Side-chain substitutions in a minibinder against UPF0311 protein CITRIK5_60430

The starting design was a 64-residue minibinder that laid two helices against the Micrococcaceae UPF0311 protein CITRIK5_60430. All structures and binding outcomes described here were predicted by computation, and none came from an assay.

Target sequence: MSQISTPASAAPASVSISGHPDGATGPTPPRLEFLATVAVDVAEPVEVGRTHRGLRRVIPITGGTVTGPGLNGRILPGGADFQLIHSDTASDLDARYVIETDDGDRLYVMNAAYRTGSAEDISALARGERVPAERIYFRCAPRFEVAGETWSWLESTVVIGSGRREPSQVIIDLWTVC

Starting binder sequence: SSFLASLSDAEKRRAFQLAMRITRESGDPKAGSDFYRFLKEQKPDPEKTVETIAEYFEEYRRSR

Here is the predicted structure of the unmutated complex.
């Protein structure tokens, strides 16, 4: 039997991934495994203003929590999200911060993201207002540098995430791509 | 050091996948963290796989 790969199976209860072993619908997508939810505490934006790249904002990160089946910890103060709003409907996000895990590792996080939506909804988010998450495309691909024994494998792993903005927090669910 | 510290990155990734499975199957949200603690408590053993240690952990959990 020709076996290209193990067919994608249904994801754990928190993620549903459809596999197509007999390819009428195209290739089998990679599996996702839930890593953790990150709740990033944010402060009032520091507005830089319009630059040649777009509207620049810097969002201080004051703390937060990380909760998952194995990865748990806190976000250390001193990070920031370096935002570039380059149109009414689209922003690039570049958040940098440190997670200290309960098992003693430190993760330096470099989280690049896109946030897009209608001009009205994006403007509302910029004012700190709540917008239903389904109206906002907010996806990220963080990279990690790791000091410690437990989480070093994240340095060579593709991680993606889905985020939502709340008035004082950014909530991001993170998944490893298997 | 520990069994966990002795693992390659590929094996550590597999340990995480096992932690997720153990948590899902047991219904206990702390089971994955407990598994990591168990891995840190075990001595390095190049003749044991992370799957074998996971089996020991699950037996240990049932005996508690």
């Amino acid at each position: 039997m020709s076996q290209i790969s193990t067919p994608a199976s249904a994801a754990p209860a928190s993620v549903s991934i459809s596999g197509h072993p007999d390819g009428a619908t195209g290739p089998t997508p990679p599996r996702l495994e839930f890593l953790a939810t990150v709740a990033v505490d944010v402060a009032e934006p520091v507005e830089v203003g319009r630059t040649h790249r777009g509207l620049r904002r810097v969002i201080p990160i004051t703390g937060g929590t990380v909760t998952g089946p194995g990865l748990n910890g806190r976000i250390l103060p001193g990070g920031a999200d370096f935002q570039l709003i380059h149109s009414d409907t689209a922003s690039d996000l570049d958040a940098r911060y440190v997670i200290e895990t309960d098992d003693g590792d430190r993760l330096y996080v470099m989280n690049a993201a896109y946030r897009t939506g209608s001009a009205e909804d994006i403007s509302a988010l910029a004012r700190g207002e709540r917008v239903p998450a389904e109206r906002i495309y907010f996806r990220c691909a963080p990279r990690f540098e790791v000091a410690g024994e437990t989480w070093s494998w994240l340095e060579s792993t593709v991680v993606i995430g889905s985020g939502r903005r709340e008035p004082s927090q950014v909530i991001i669910d993170l998944w490893t791509v298997c | 050091s520990s069994f966990l510290a002795s693992l390659s990155d590929a094996e550590k990734r597999r340990a995480f996948q096992l932690a997720m499975r153990i948590t899902r199957e047991s219904g206990d949200p702390k089971a994955g963290s407990d598994f990591y603690r168990f891995l840190k408590e075990q001595k390095p053993d190049p003749e044991k796989t992370v799957e074998t240690i996971a089996e020991y952990f699950e037996e240990y959990r049932r005996s508690r």

On binder helix 1, Phe16 sat among the target's hydrophobic Phe34, Leu35, Trp151 and Trp153. Binder Asp9, Lys12 and Arg13 lay against target Trp153 and formed hydrogen bonds nearby, while binder Met20 and Thr23 met the target loop at Pro69. Helix 2 contributed Ser33, Tyr36 and Lys40, and the binder's N-terminal loop rested on target Glu149 and Thr150. Each step modified the best design up to that point, termed the parent.

In step 1, the D34G change seemed to hurt predicted binding. Neither residue at this helix 2 position held a steady target contact, although packing shifted around binder Phe16 and Tyr36. Glycine favors helices poorly and may have loosened this one.

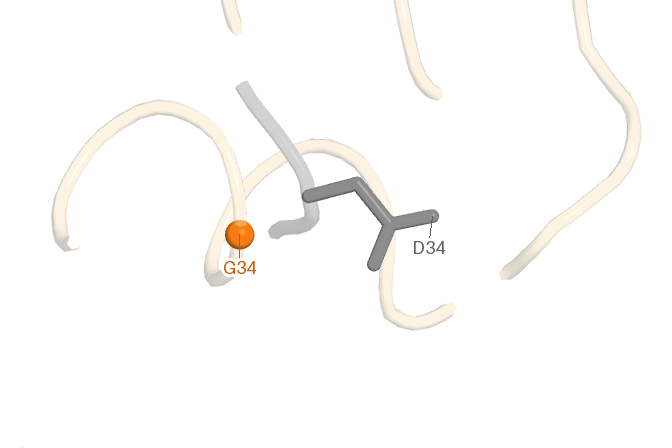
The D34G site, with no target residue near enough to draw; close-ups show old side chains in gray, new ones in orange and target residues in blue. Only one of the repeated predictions is pictured each time, with dashes for its possible hydrogen bonds; the text goes by what most predictions agree on, which may be fewer bonds.

In step 2, the binder bearing F3Y+Q17R+R24Y was predicted to engage the target more tightly than the parent, and replaced it. On helix 1, Gln17 had only grazed target Cys178, whereas Arg17 formed a salt bridge with target Glu33. Binder Tyr24 gained packing against target Pro69, a common pairing of rings, and position 3 remained without a steady contact. Binder Thr23 acquired a hydrogen bond to that proline's backbone as Ser33 lost one, and packing against target Phe34 disappeared. The new contacts at 17 and 24 plausibly helped, but neither substitution was tested alone.

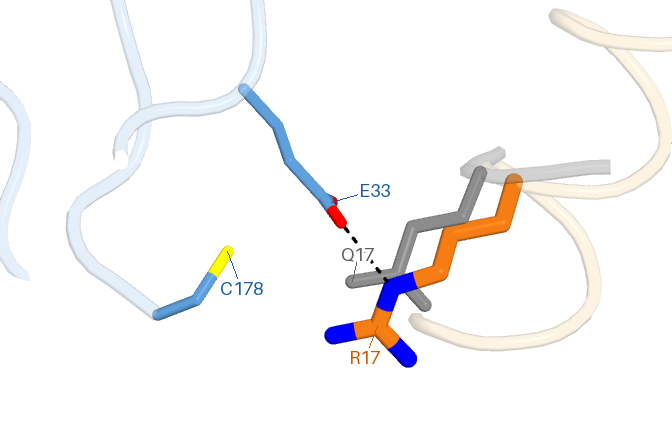
Q17R with target Glu33 and Cys178.

The F16W variant of step 3 showed greatly reduced binding in the prediction. Binder Phe16 had fitted among target Leu35, Gly70, Trp151 and Trp153, but with tryptophan the binder could not be placed reliably. The larger ring probably exceeded the space available.

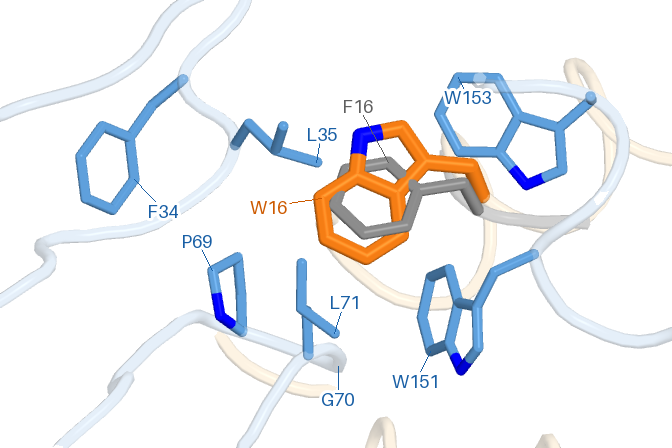
F16W with target Phe34, Leu35, Pro69, Gly70, Leu71, Trp151 and Trp153.

In step 4, variant R37F behaved in the model as a severely compromised binder. Arg37 on helix 2 had brushed target Asp102. The phenylalanine settled against target Asp103, while binder Lys40 lost its packing there and binder Tyr36 left target Gly70. A nonpolar ring presumably suited this acidic patch less well than a positive charge.

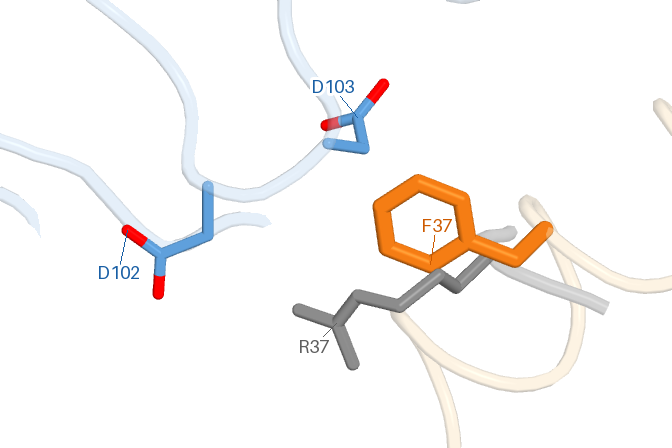
R37F with target Asp102 and Asp103.

In step 5, L4I+Y36L left the predicted hold on the target tighter, and both substitutions were carried forward. Binder Ile4 kept the loop's contact with target Thr150, and Leu36 on helix 2 met target Gly70, Thr150 and Trp151 as tyrosine had. Binder Ser33 gained a hydrogen bond to the target Gly70 backbone. The smaller leucine may have let helix 2 seat better, though its effect was not separated from that of Ile4.

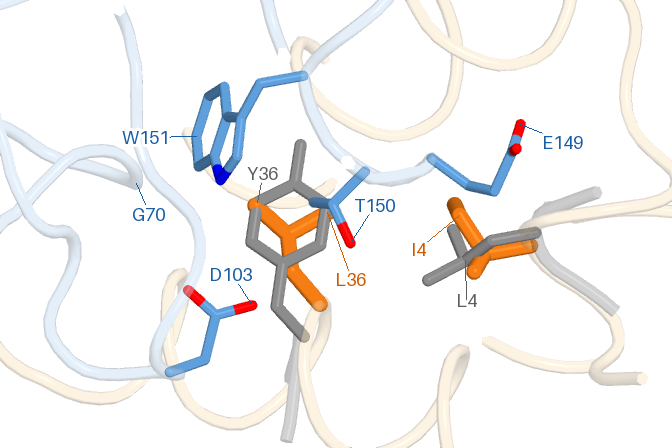
L4I+Y36L with target Gly70, Asp103, Glu149, Thr150 and Trp151.

What A5P+A19V+T23R produced in step 6 was much weaker predicted binding, with no dependable bound arrangement. In the parent, Ala5 rested on target Glu149, Ala19 lay just within reach of target Pro69, and Thr23 packed against that proline and hydrogen-bonded to its backbone. Larger residues at 19 and 23 may have crowded the target loop, but the proline at 5 could also have contributed.

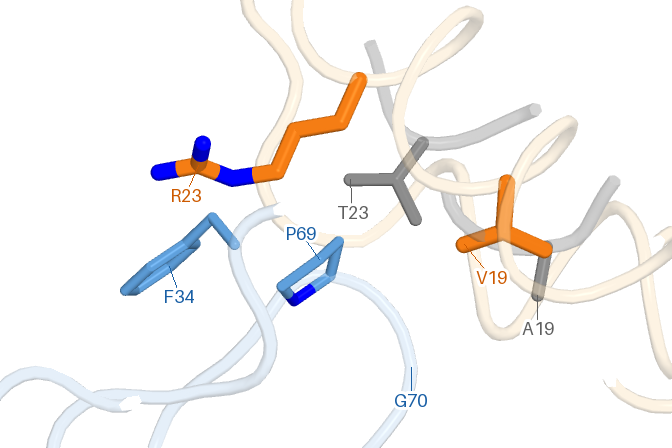
A19V+T23R with target Phe34, Pro69 and Gly70.

In step 7, the S33A+L36H change appeared to harm modelled binding. Binder Ser33 had hydrogen-bonded to target Asn72 and the Gly70 backbone; alanine, lacking a hydroxyl, touched target Asp102 instead. Binder His36 retained target Thr150 and Trp151 but exchanged Gly70 for Asp103. Either the missing hydrogen bonds or a more polar residue beside the tryptophan could explain the decline.

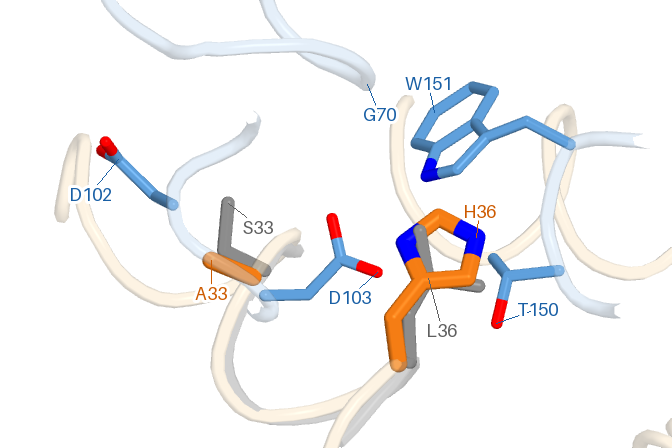
S33A+L36H with target Gly70, Asp102, Asp103, Thr150 and Trp151, the parent superposed on the variant's pose.

In step 8, the binder bearing F16M+S33T+K40R was expected to engage the target far less tightly than the parent. Binder Met16 lacked the ring's contact with target Leu35, whereas Thr33 preserved both of serine's hydrogen bonds. Binder Arg40 kept the salt bridges to target Asp103 and Asp105 but lost lysine's packing and backbone hydrogen bond at Asp103. Binder Leu36 also left target Thr150. Poorer filling of the hydrophobic site was one possible cause among these losses.

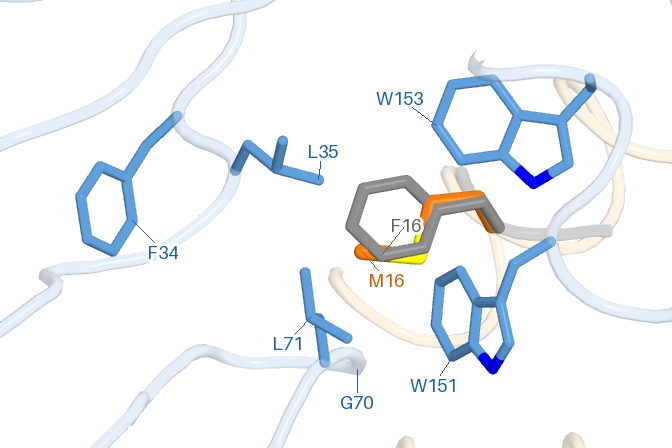
F16M with target Phe34, Leu35, Gly70, Leu71, Trp151 and Trp153.

The A5H+K12Y variant of step 9 showed sharply reduced computed binding and had no trustworthy placement. Lys12 on helix 1 had formed a salt bridge with target Glu149, hydrogen-bonded to its backbone and to target Ser152, and lain along target Trp153. Tyrosine could not supply that charge, which probably mattered, although the binder's Ala5 beside the same glutamate was replaced too.

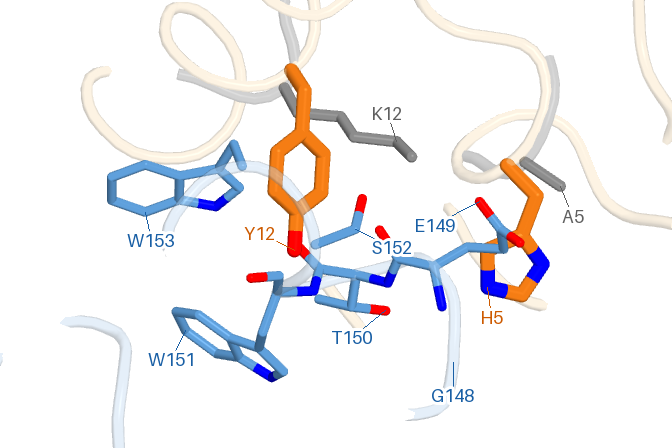
A5H+K12Y superposed on the parent's pose, with target Gly148 through Trp153.

In step 10, variant R13I+A19I+Y24M was modelled as a badly compromised binder whose position on the target was uncertain. Binder Arg13 had packed against target Trp153 and hydrogen-bonded to target Ser156 and Thr157, bonds an isoleucine side chain cannot make. The other substitutions added bulk and removed a ring near target Pro69, so the loss could not be assigned to one site.

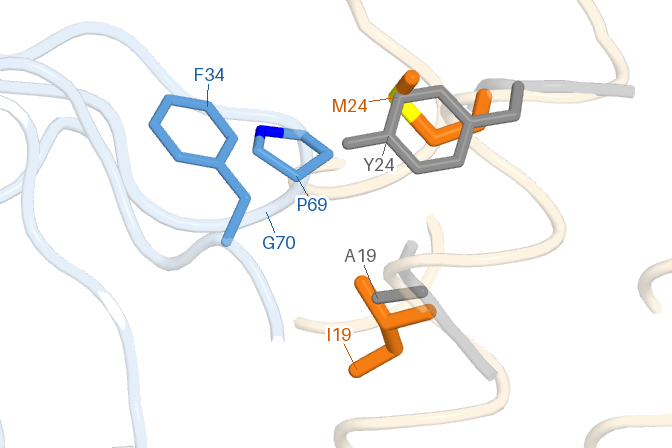
A19I+Y24M superposed on the parent's pose, with target Phe34, Pro69 and Gly70.

In step 11, I4M+A5I left the computed hold on the target much looser than the parent's. The two binder loop positions still met target Thr150 and Glu149, respectively, and the contacts did not explain the result.

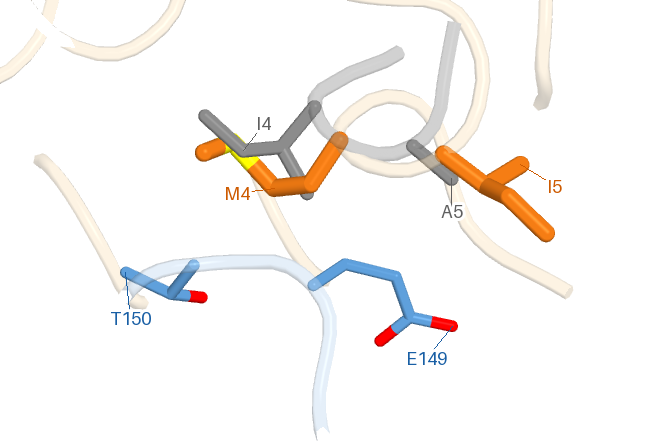
I4M+A5I with target Glu149 and Thr150.

What M20A produced in step 12 was tighter predicted binding, and this variant became the parent. Met20 on helix 1 had touched target Glu33 and Pro69, while alanine kept only the proline. A short, helix-favoring side chain may have fitted more easily against the target loop than the long, flexible methionine.

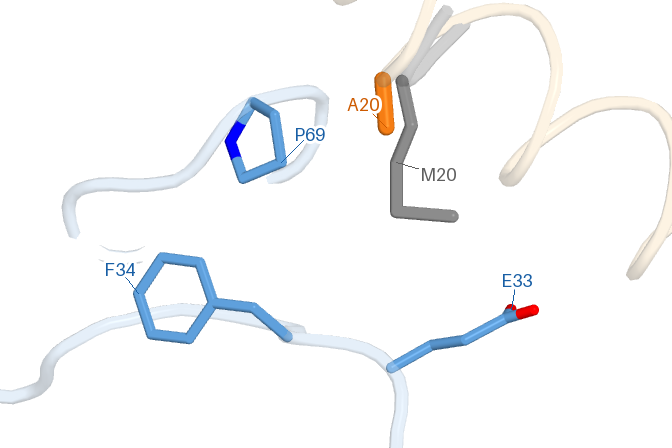
M20A with target Glu33, Phe34 and Pro69.

In step 13, the R13L+F16A+S33D change seemed to hurt predicted binding greatly, and no credible complex emerged. It removed the hydrogen-bonding group of binder Arg13 and the Phe16 ring that met both target tryptophans. It also placed a negative charge where binder Ser33 had bonded to target Gly70 and Asn72. Any of these could have been costly.

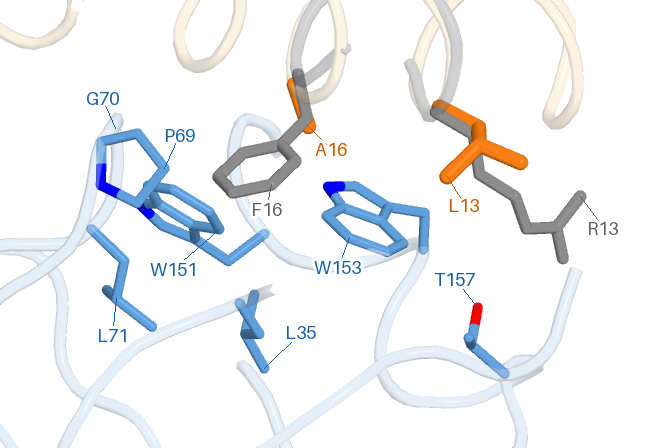
R13L+F16A superposed on the parent's pose, with target residues including Leu35, Trp151, Trp153 and Thr157.

In step 14, the binder bearing A19I was computed to engage the target far less tightly than the parent. Alanine had skimmed target Pro69, and isoleucine added only a marginal contact with target Gly70. Meanwhile, binder Phe16 and Ser33 lost their contacts with that glycine, and binder Tyr24 lost the proline. This single substitution suggested that branched bulk at 19 pushed its neighbors off the target loop, consistent with steps 6 and 10.

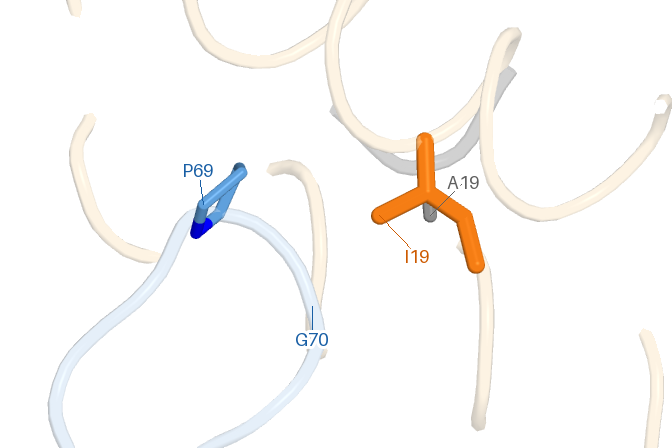
A19I with target Pro69 and Gly70.

The A5K+F16M+Y24W variant of step 15 showed greatly reduced predicted binding. Binder Lys5 still rested on target Glu149, but binder Trp24 did not keep tyrosine's contact with target Pro69. Binder Met16 reached that proline yet again missed target Leu35. The repetition pointed toward a preference for phenylalanine, although methionine was never tested alone.

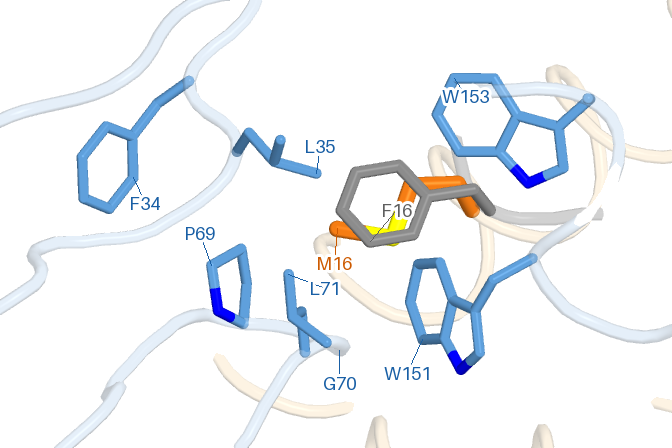
F16M with target Phe34, Leu35, Pro69, Gly70, Leu71, Trp151 and Trp153.

In step 16, variant I4S+D9F+G32L behaved in the prediction as a heavily compromised binder without a well-defined placement. Binder Asp9 had lain against target Trp153 and formed a hydrogen bond to target Ser156 that a phenyl ring could not replace. Binder Ile4 had lightly touched target Thr150, and Gly32 on helix 2 had lain close to target Pro69 and Gly70. The lost bond and crowding by leucine were both possible causes.

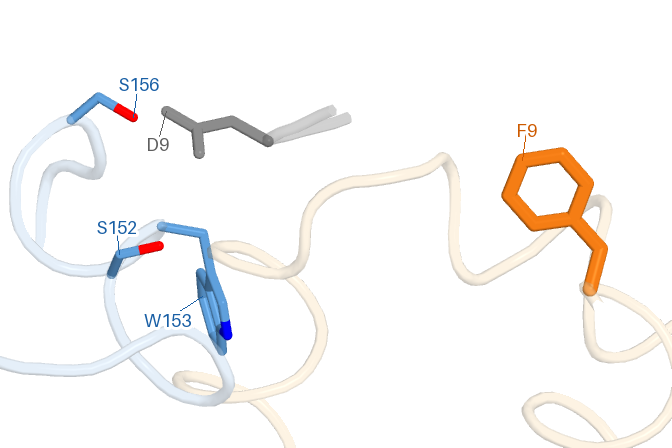
D9F superposed on the parent's pose, with target Ser152, Trp153 and Ser156.

The best design was that of step 12, which carried F3Y+L4I+Q17R+M20A+R24Y+Y36L. It was predicted to bind far better than the starting design, and its interface was modelled with confidence.

Final binder sequence: SSYIASLSDAEKRRAFRLAARITYESGDPKAGSDFLRFLKEQKPDPEKTVETIAEYFEEYRRSR

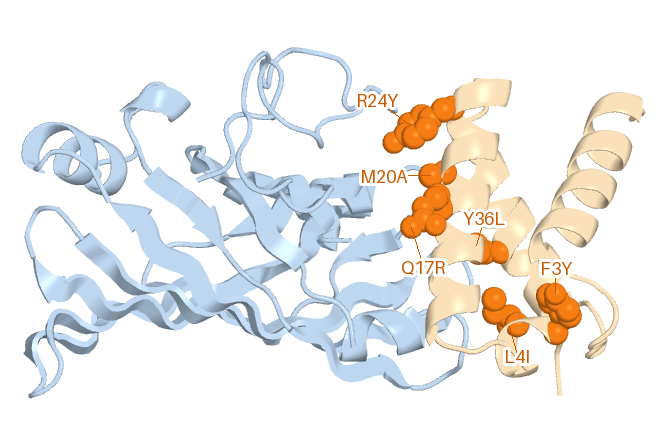
The final complex, with the target in pale blue, the binder in pale orange and side chains that differ from the start as orange spheres.

Overall, the predictions favored a binder that placed Phe16 against target Leu35, Gly70, Trp151 and Trp153, with Leu36 packing alongside. Around this center, the preferred binder had charged Asp9, Lys12 and Arg13 bonding to the target between Glu149 and Thr157, and a hydroxyl at 33 for target Gly70 and Asn72. It presented positive side chains at 17 toward target Glu33, and at 37 and 40 toward target Asp103 and Asp105. Beside target Pro69, the predictions favored alanine at binder positions 19 and 20, accompanied by Thr23 and Tyr24.

Single substitutions argued against tryptophan at binder position 16, isoleucine at 19, methionine at 20, glycine at 34 and phenylalanine at 37. The remaining preferences, including retention of binder Ala5 and Gly32, rested on combined substitutions and were less certain.